# Mutational refinement of a nanobody against excinuclease ABC subunit C

A tyrosine on a helix of the target lay at the centre of the modelled binding site, with a glutamate one turn away and hydrophobic side chains around it. The target was excinuclease ABC subunit C from Pseudomonadota, possibly a single domain of this DNA repair protein. All structures were predicted, and each effect came from comparing computed interfaces rather than from measurement.

Target sequence: MWYVYFLKLSSGDIYVGSTNDLKRRFSLHRAGQVLSTKARLPVELKSYVAVETKEHARELEIYFKSGSGKAVALKRLVRTSKPAE

Starting nanobody: QWQLVESGGGLVQAGGSLRLSCTASGFAISKTANGWYRQTAGNEREWVAFIFRFGLIIYADSVKGRFTISRDNAKNTVYLQMNSLKPEDTAVYYCAALRIRGRRAKQYWGQGTPVTVSS

Numbering runs sequentially along each chain and follows no antibody scheme. At the start, the nanobody's CDR2 covered target Glu59, Leu60 and Tyr63, CDR3 reached Ile62, Tyr63 and Ser68, and the framework met Tyr63, Ser68 and Val72. Each trial mutated the best nanobody so far, called the working design.

## 1. F50W, R53G and G102Q

In CDR2, Phe50 rested on target Tyr63, and Arg53 formed a salt bridge and a backbone hydrogen bond with Glu59. Gly102 of CDR3 grazed target Arg58 and Ile62. Predicted binding showed a loss relative to the working design. No reliable pose emerged, so the missing salt bridge and the bulk of tryptophan remained only possible causes.

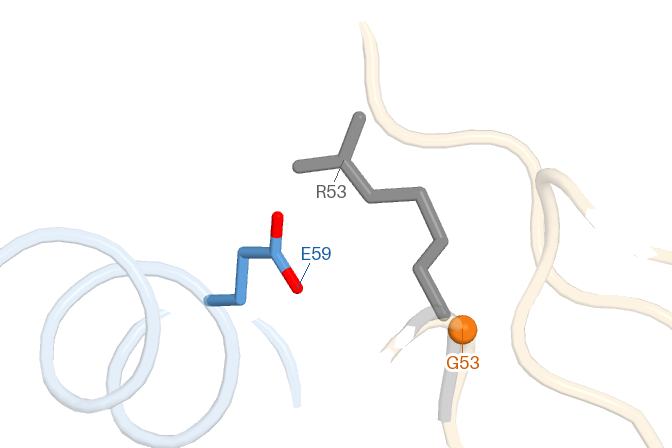
R53G is shown beside target Glu59, with the old side chain gray, the new one orange and the target's residues blue. Here and below, any dashes link polar atoms that lie close in one sampled model; the description keeps to bonds found in a majority of the models.

## 2. F54L, I58R and R103G

Phe54 of CDR2 lay among target Val51, His56, Glu59 and Leu60. Binder Ile58 touched target Phe64, and binder Arg103 brushed Ile62. Computed binding went down, and the placement became uncertain. Leucine may have covered less surface than the ring, while arginine brought charge to a hydrophobic contact.

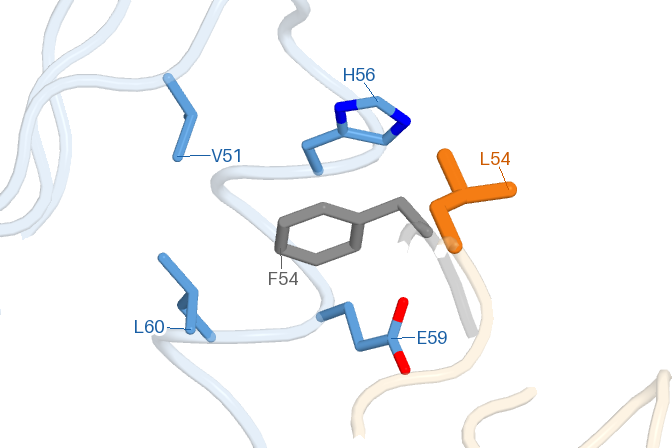
F54L, laid onto the earlier design's pose, is shown with target Val51, His56, Glu59 and Leu60.

## 3. F50I, R53H and I100L

Binder Phe50 and Arg53 engaged target Tyr63 and Glu59 respectively, while Ile100 of CDR3 lay against Glu59 and Ile62. The modelled interface was plausibly as stable as before, and the mutations were not kept. Ile50 still touched target Tyr63, His53 hydrogen-bonded to Glu59, and Leu100 retained only Glu59. The salt bridge therefore seemed replaceable.

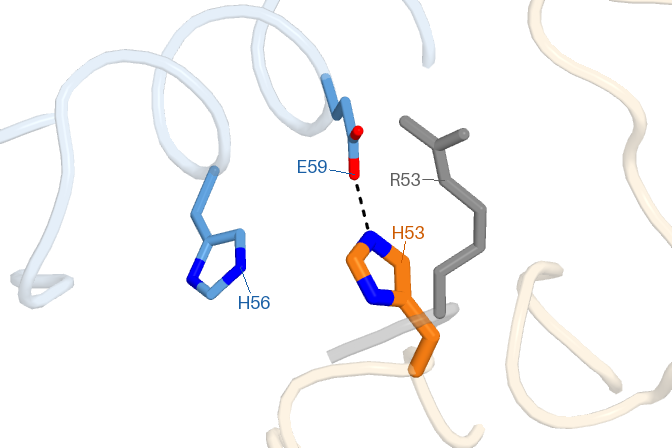
R53H is shown with target His56 and Glu59.

## 4. F54Y, I100F and R103E

Binder Phe54 occupied the patch around target Val51 and Leu60, Ile100 met target Glu59 and Ile62, and Arg103 skimmed Ile62. The predicted result was a loss of binding. The variant had no dependable pose; an added hydroxyl or a bulkier ring might have fitted poorly, but the charge reversal could also have contributed.

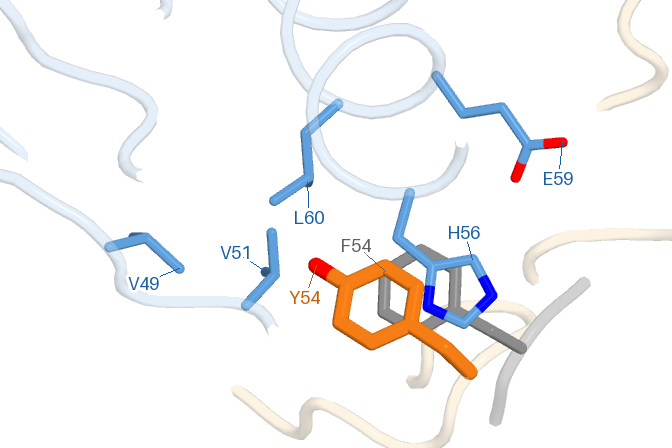
F54Y is shown among target Val49, Val51, His56, Glu59 and Leu60.

## 5. A33G, R53T and L98N

Ala33 of CDR1 scarcely reached target Glu59, the partner of binder Arg53, and Leu98 of CDR3 leaned on target Tyr63. Expected binding stayed put, as did the working design. Thr53 held Glu59 through backbone and side-chain hydrogen bonds, apparently standing in for the salt bridge, while Asn98 only grazed Tyr63.

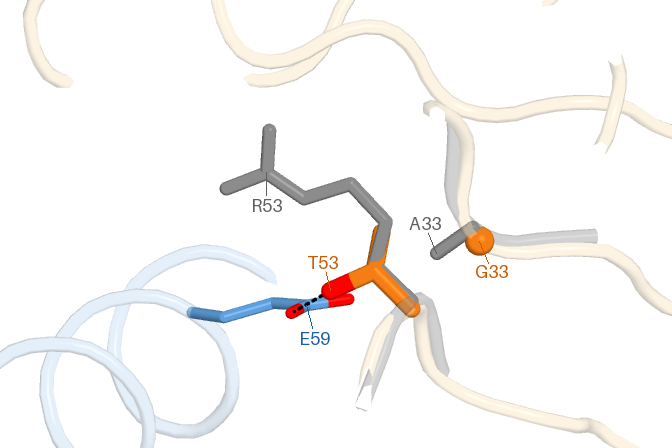
R53T and A33G are shown near target Glu59.

## 6. F50V, L98N and A105I

Binder Phe50 and Leu98 both contacted target Tyr63, whereas Ala105 of CDR3 hardly reached Ile62. The modelled interface was plausibly more stable, and all three mutations were carried forward.

Val50 and Asn98 remained against target Tyr63, and Ile105 now packed against Tyr63 and Ser66. This larger aliphatic side chain may have outweighed the contacts lost in CDR2, including the backbone hydrogen bond of Arg53, although its effect was not isolated.

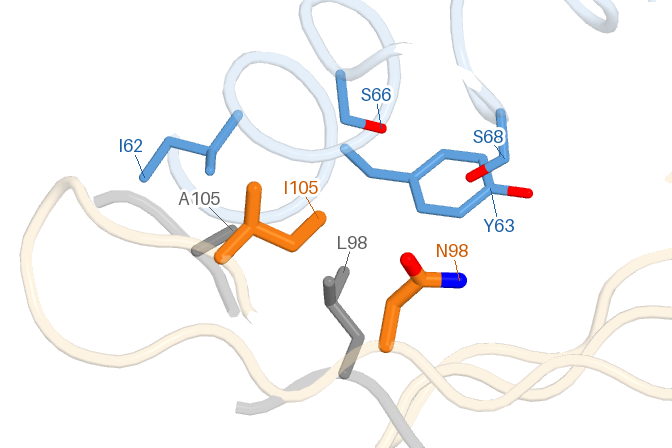
A105I and L98N are shown with target Ile62, Tyr63, Ser66 and Ser68.

## 7. F52T, R53K and F54R

In CDR2, Phe52 covered target Leu60 and Tyr63, Arg53 paired with Glu59, and Phe54 touched His56, Glu59 and Leu60. Predicted binding showed a large loss, with no trustworthy pose. Exchanging both rings for polar side chains probably removed much of the loop's hydrophobic surface.

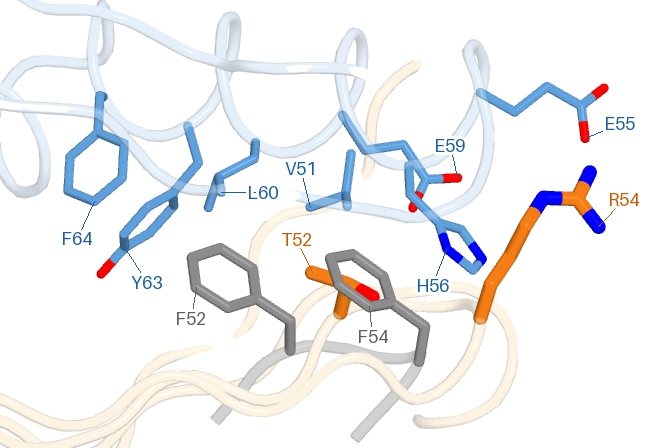
F54R and F52T are shown with target residues including His56, Glu59, Leu60 and Tyr63.

## 8. R53S, F54I and I105F

Binder Arg53 and Phe54 converged on target Glu59, while Ile105 sat against target Tyr63 and Ser66. Computed binding fell steeply, and the variant could not be placed with confidence. Positions 54 and 105 stayed hydrophobic, suggesting that shape mattered there, unless the serine was responsible.

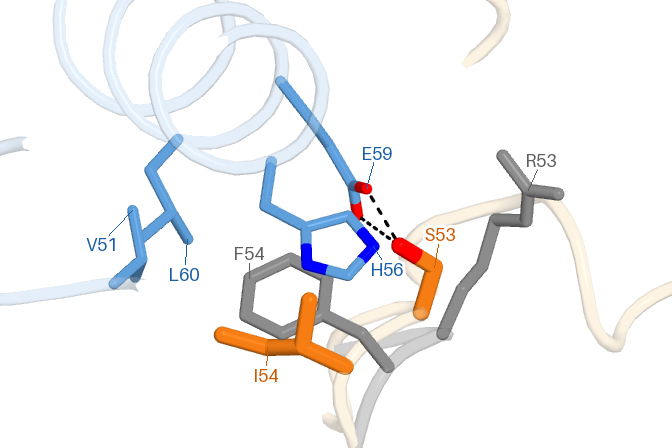
F54I and R53S are shown with target Val51, His56, Glu59 and Leu60.

## 9. K31R, R53T and L56M

Lys31 of CDR1 had no steady contact; in CDR2, Arg53 paired with target Glu59 and Leu56 touched Leu60. The predicted interface was plausibly more stable, and this variant became the working design.

Thr53 bonded to target Glu59 through backbone and side chain, and the longer Met56 spanned target Val49 and Leu60. Binder Phe52 regained Glu59 and Phe54 regained Val51, while Arg31 found no partner. A closer fit of CDR2 as a whole was the likely reason.

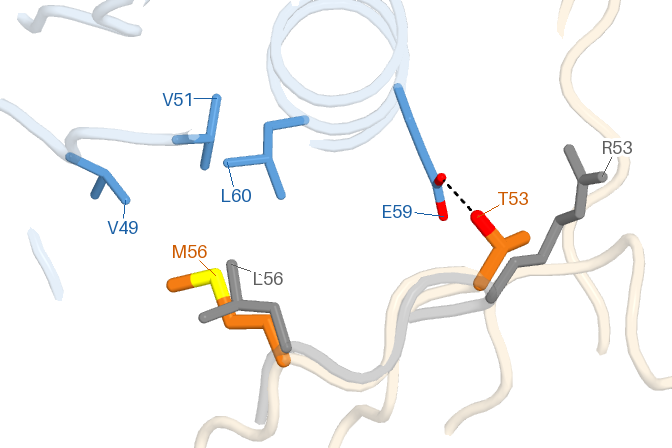
L56M and R53T are shown with target Val49, Val51, Glu59 and Leu60.

## 10. V50F and I58L

Binder Val50 touched target Tyr63, and Ile58 by now lay against target Arg76. The computed result was a loss of binding relative to the working design. Phe50 kept Tyr63 and Leu58 turned to target Phe64, but binder Tyr37 and Gln107 both lost target Ser68. The restored ring may have displaced that edge of the interface.

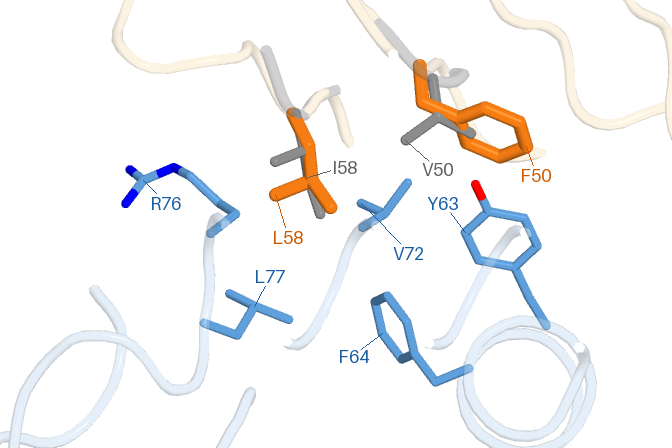
I58L and V50F are shown with target Tyr63, Phe64, Val72, Arg76 and Leu77.

## 11. F52Y, I100L and R104Y

Binder Phe52 covered target Glu59, Leu60 and Tyr63. In CDR3, Ile100 met target Glu59, Ile62 and Tyr63, and Arg104 brushed Ile62. Predicted binding dropped sharply, leaving no reliable pose. Burying a hydroxyl at position 52 could have been costly, though the CDR3 mutations could not be excluded.

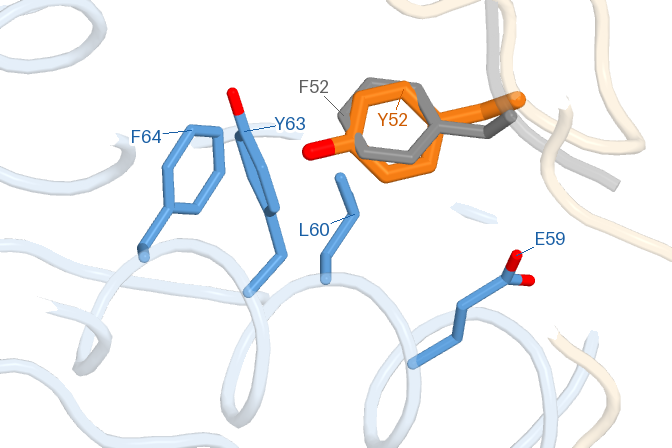
F52Y is shown with target Glu59, Leu60, Tyr63 and Phe64.

## 12. T53Y, F54T and I105Y

Binder Thr53 bonded to target Glu59, Phe54 covered the target's Val51 patch, and Ile105 touched target Ile62, Tyr63 and Ser66. The modelled interface was plausibly far less stable. The nanobody adopted a different pose, with Tyr105 on the patch vacated by Phe54 and its backbone bonded to target Ala50. Tyr53 and Thr54 made only glancing contacts, suggesting that CDR2 had lost its anchorage.

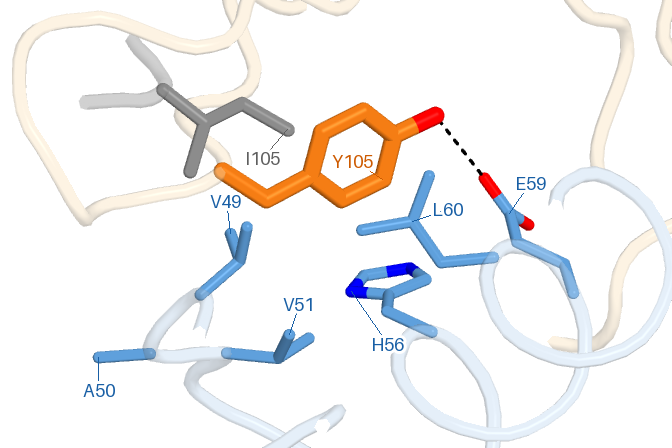
I105Y is shown near target Ala50, Val51, His56, Glu59 and Leu60, with the old binder laid onto the new pose.

## 13. T32V and I58L

Thr32 of CDR1 made no steady contact, and Ile58 of CDR2 rested on target Arg76. Predicted binding showed a large gain, and both mutations entered the working design.

Leu58 packed against target Phe64 and Leu77, a hydrophobic pair suited to its side chain, although binder Tyr37 and Val50 loosened from target Tyr63. Val32 had no steady partner. Because I58L had also featured in the loss in trial 10, any benefit probably depended on valine at position 50 or an indirect effect of Val32.

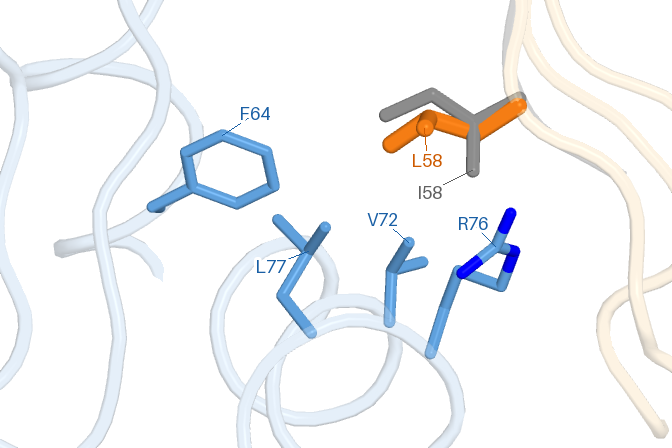
I58L is shown with target Phe64, Val72, Arg76 and Leu77.

## 14. A33G, V50F and Q107E

Binder Ala33 and Val50 lightly touched target Glu59 and Tyr63 respectively, and Gln107 of CDR3 hydrogen-bonded to Ser68. Expected binding went far down. Glu107 kept the hydrogen bond and Phe50 pressed on Tyr63, but binder Leu58 lost target Leu77. The larger ring may again have disturbed packing elsewhere.

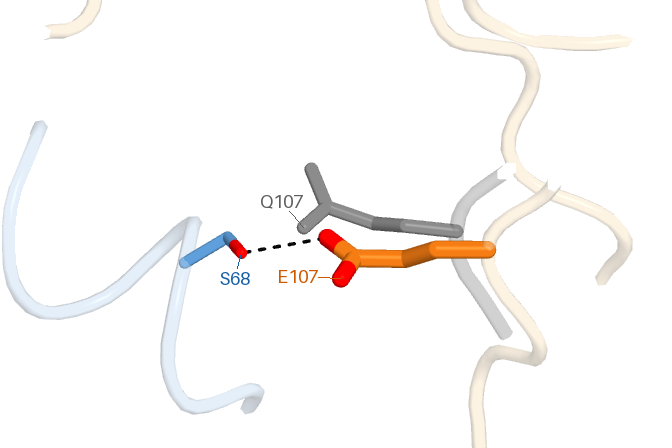
Q107E is shown beside target Ser68.

## 15. F54K and I105L

Binder Phe54 contacted target Val51, His56, Glu59 and Leu60, and Ile105 contacted target Ile62, Tyr63 and Ser66. The computed interface was plausibly less stable. Leu105 preserved its predecessor's contacts, whereas Lys54 kept only His56, pointing to the missing ring as the likelier cause.

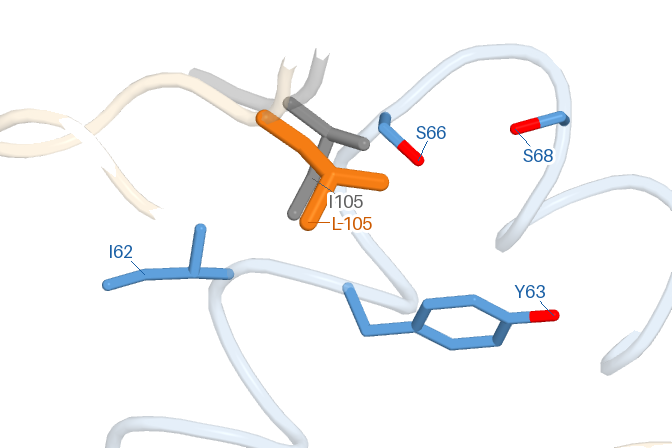
I105L is shown with target Ile62, Tyr63, Ser66 and Ser68.

## 16. V50F, M56L and Q107E

Binder Val50 grazed target Tyr63, Met56 bridged target Val49 and Leu60, and Gln107 bonded to Ser68. The predicted result was a large loss of binding. Phe50 packed against Tyr63, but Leu56 fell short of Val49 and Glu107 scarcely met Ser68. The two mutations shared with trial 14 were suspects, though neither was tested alone.

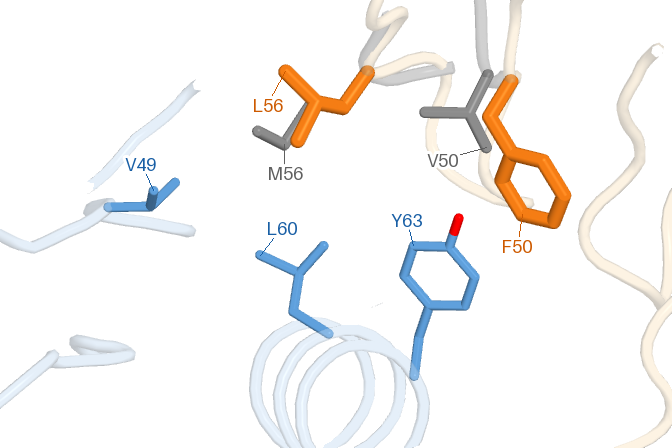
M56L and V50F are shown with target Val49, Leu60 and Tyr63.

## 17. Y59W and I100L

Tyr59 of CDR2 made a backbone hydrogen bond to target Arg76, and binder Ile100 lay on Glu59 and Ile62. Modelled binding went down. Leu100 kept both partners, while Trp59 only brushed Arg76, so the lost hydrogen bond offered a possible explanation.

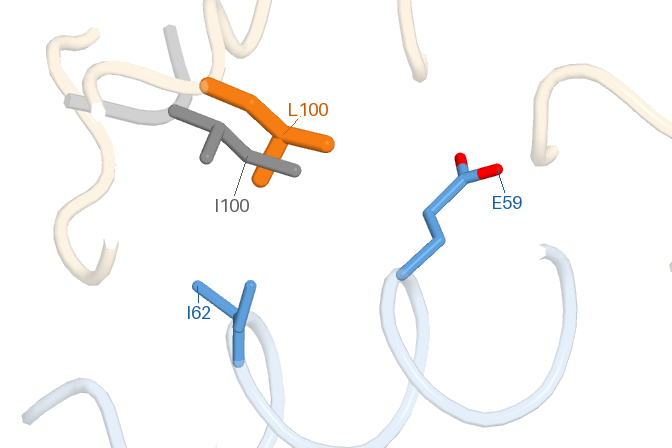
I100L is shown with target Glu59 and Ile62.

## 18. F52V, F54L and I105S

Binder Phe52 and Phe54 shared target Glu59 and Leu60, while Ile105 covered target Ile62, Tyr63 and Ser66. The predicted interface was plausibly far less stable, and no convincing pose remained. Shrinking all three hydrophobic side chains probably left too little surface to bury.

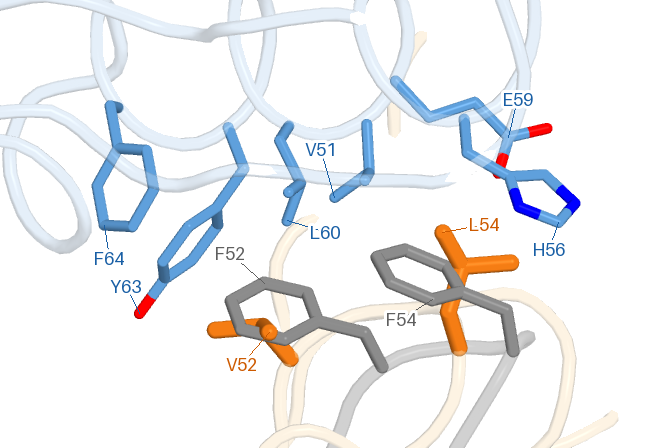
F54L and F52V are shown with target Val51, His56, Glu59, Leu60, Tyr63 and Phe64.

## 19. I29V, I57T and I105A

Ile29 of CDR1 and Ile57 of CDR2 lacked steady contacts, whereas Ile105 lay against target Ile62, Tyr63 and Ser66. Computed binding showed a large loss. Ala105 only skimmed Ile62 and Ser66, while binder Met56 lost target Leu60 and Leu58 lost Leu77, despite new contacts on Tyr63 elsewhere. Truncation at position 105 was the most direct explanation, though the other mutations might have altered the loops.

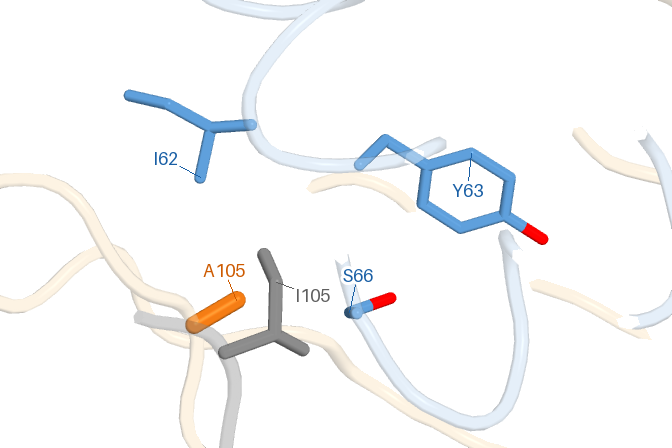
I105A is shown with target Ile62, Tyr63 and Ser66.

## The resulting design and the target's preferences

The best design came from trial 13 and was predicted to bind far better than the start, with a confidently modelled interface. It carried K31R, T32V, F50V, R53T, L56M, I58L, L98N and A105I.

Final nanobody: QWQLVESGGGLVQAGGSLRLSCTASGFAISRVANGWYRQTAGNEREWVAVIFTFGMILYADSVKGRFTISRDNAKNTVYLQMNSLKPEDTAVYYCAANRIRGRRIKQYWGQGTPVTVSS

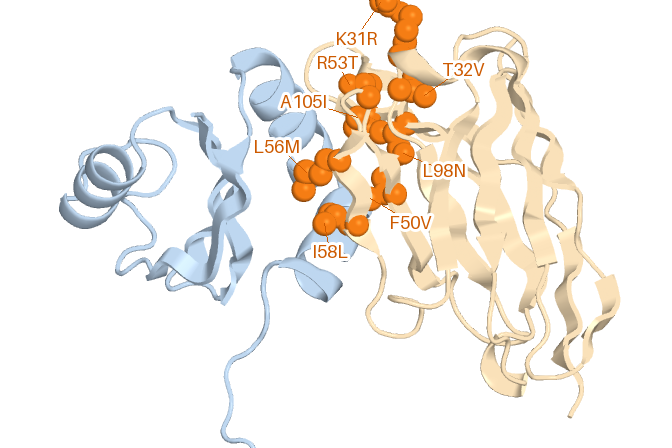
The final complex is shown with the target pale blue, the binder pale orange and the side chains that differ from the start as orange spheres.

The predictions favored close hydrophobic cover of the target helix bearing Leu60, Ile62 and Tyr63. Binder Phe52 and Phe54 supplied the rings, and every variant that replaced either fared worse, although always alongside other mutations. Around them, the favored side chains were nonpolar and nonaromatic: Met56 reaching target Val49, Leu58 against target Phe64 and Leu77, and Ile100 and Ile105 over target Ile62.

The favored polar contacts were hydrogen bonds from binder Thr53 to target Glu59, from Gln107 to target Ser68, and from the Tyr59 backbone to target Arg76. A salt bridge to Glu59 appeared unnecessary. The predictions argued against polar or smaller residues at positions 52 and 54, very small or aromatic residues at 105, and a return from valine to phenylalanine at 50, especially together with glutamate at 107.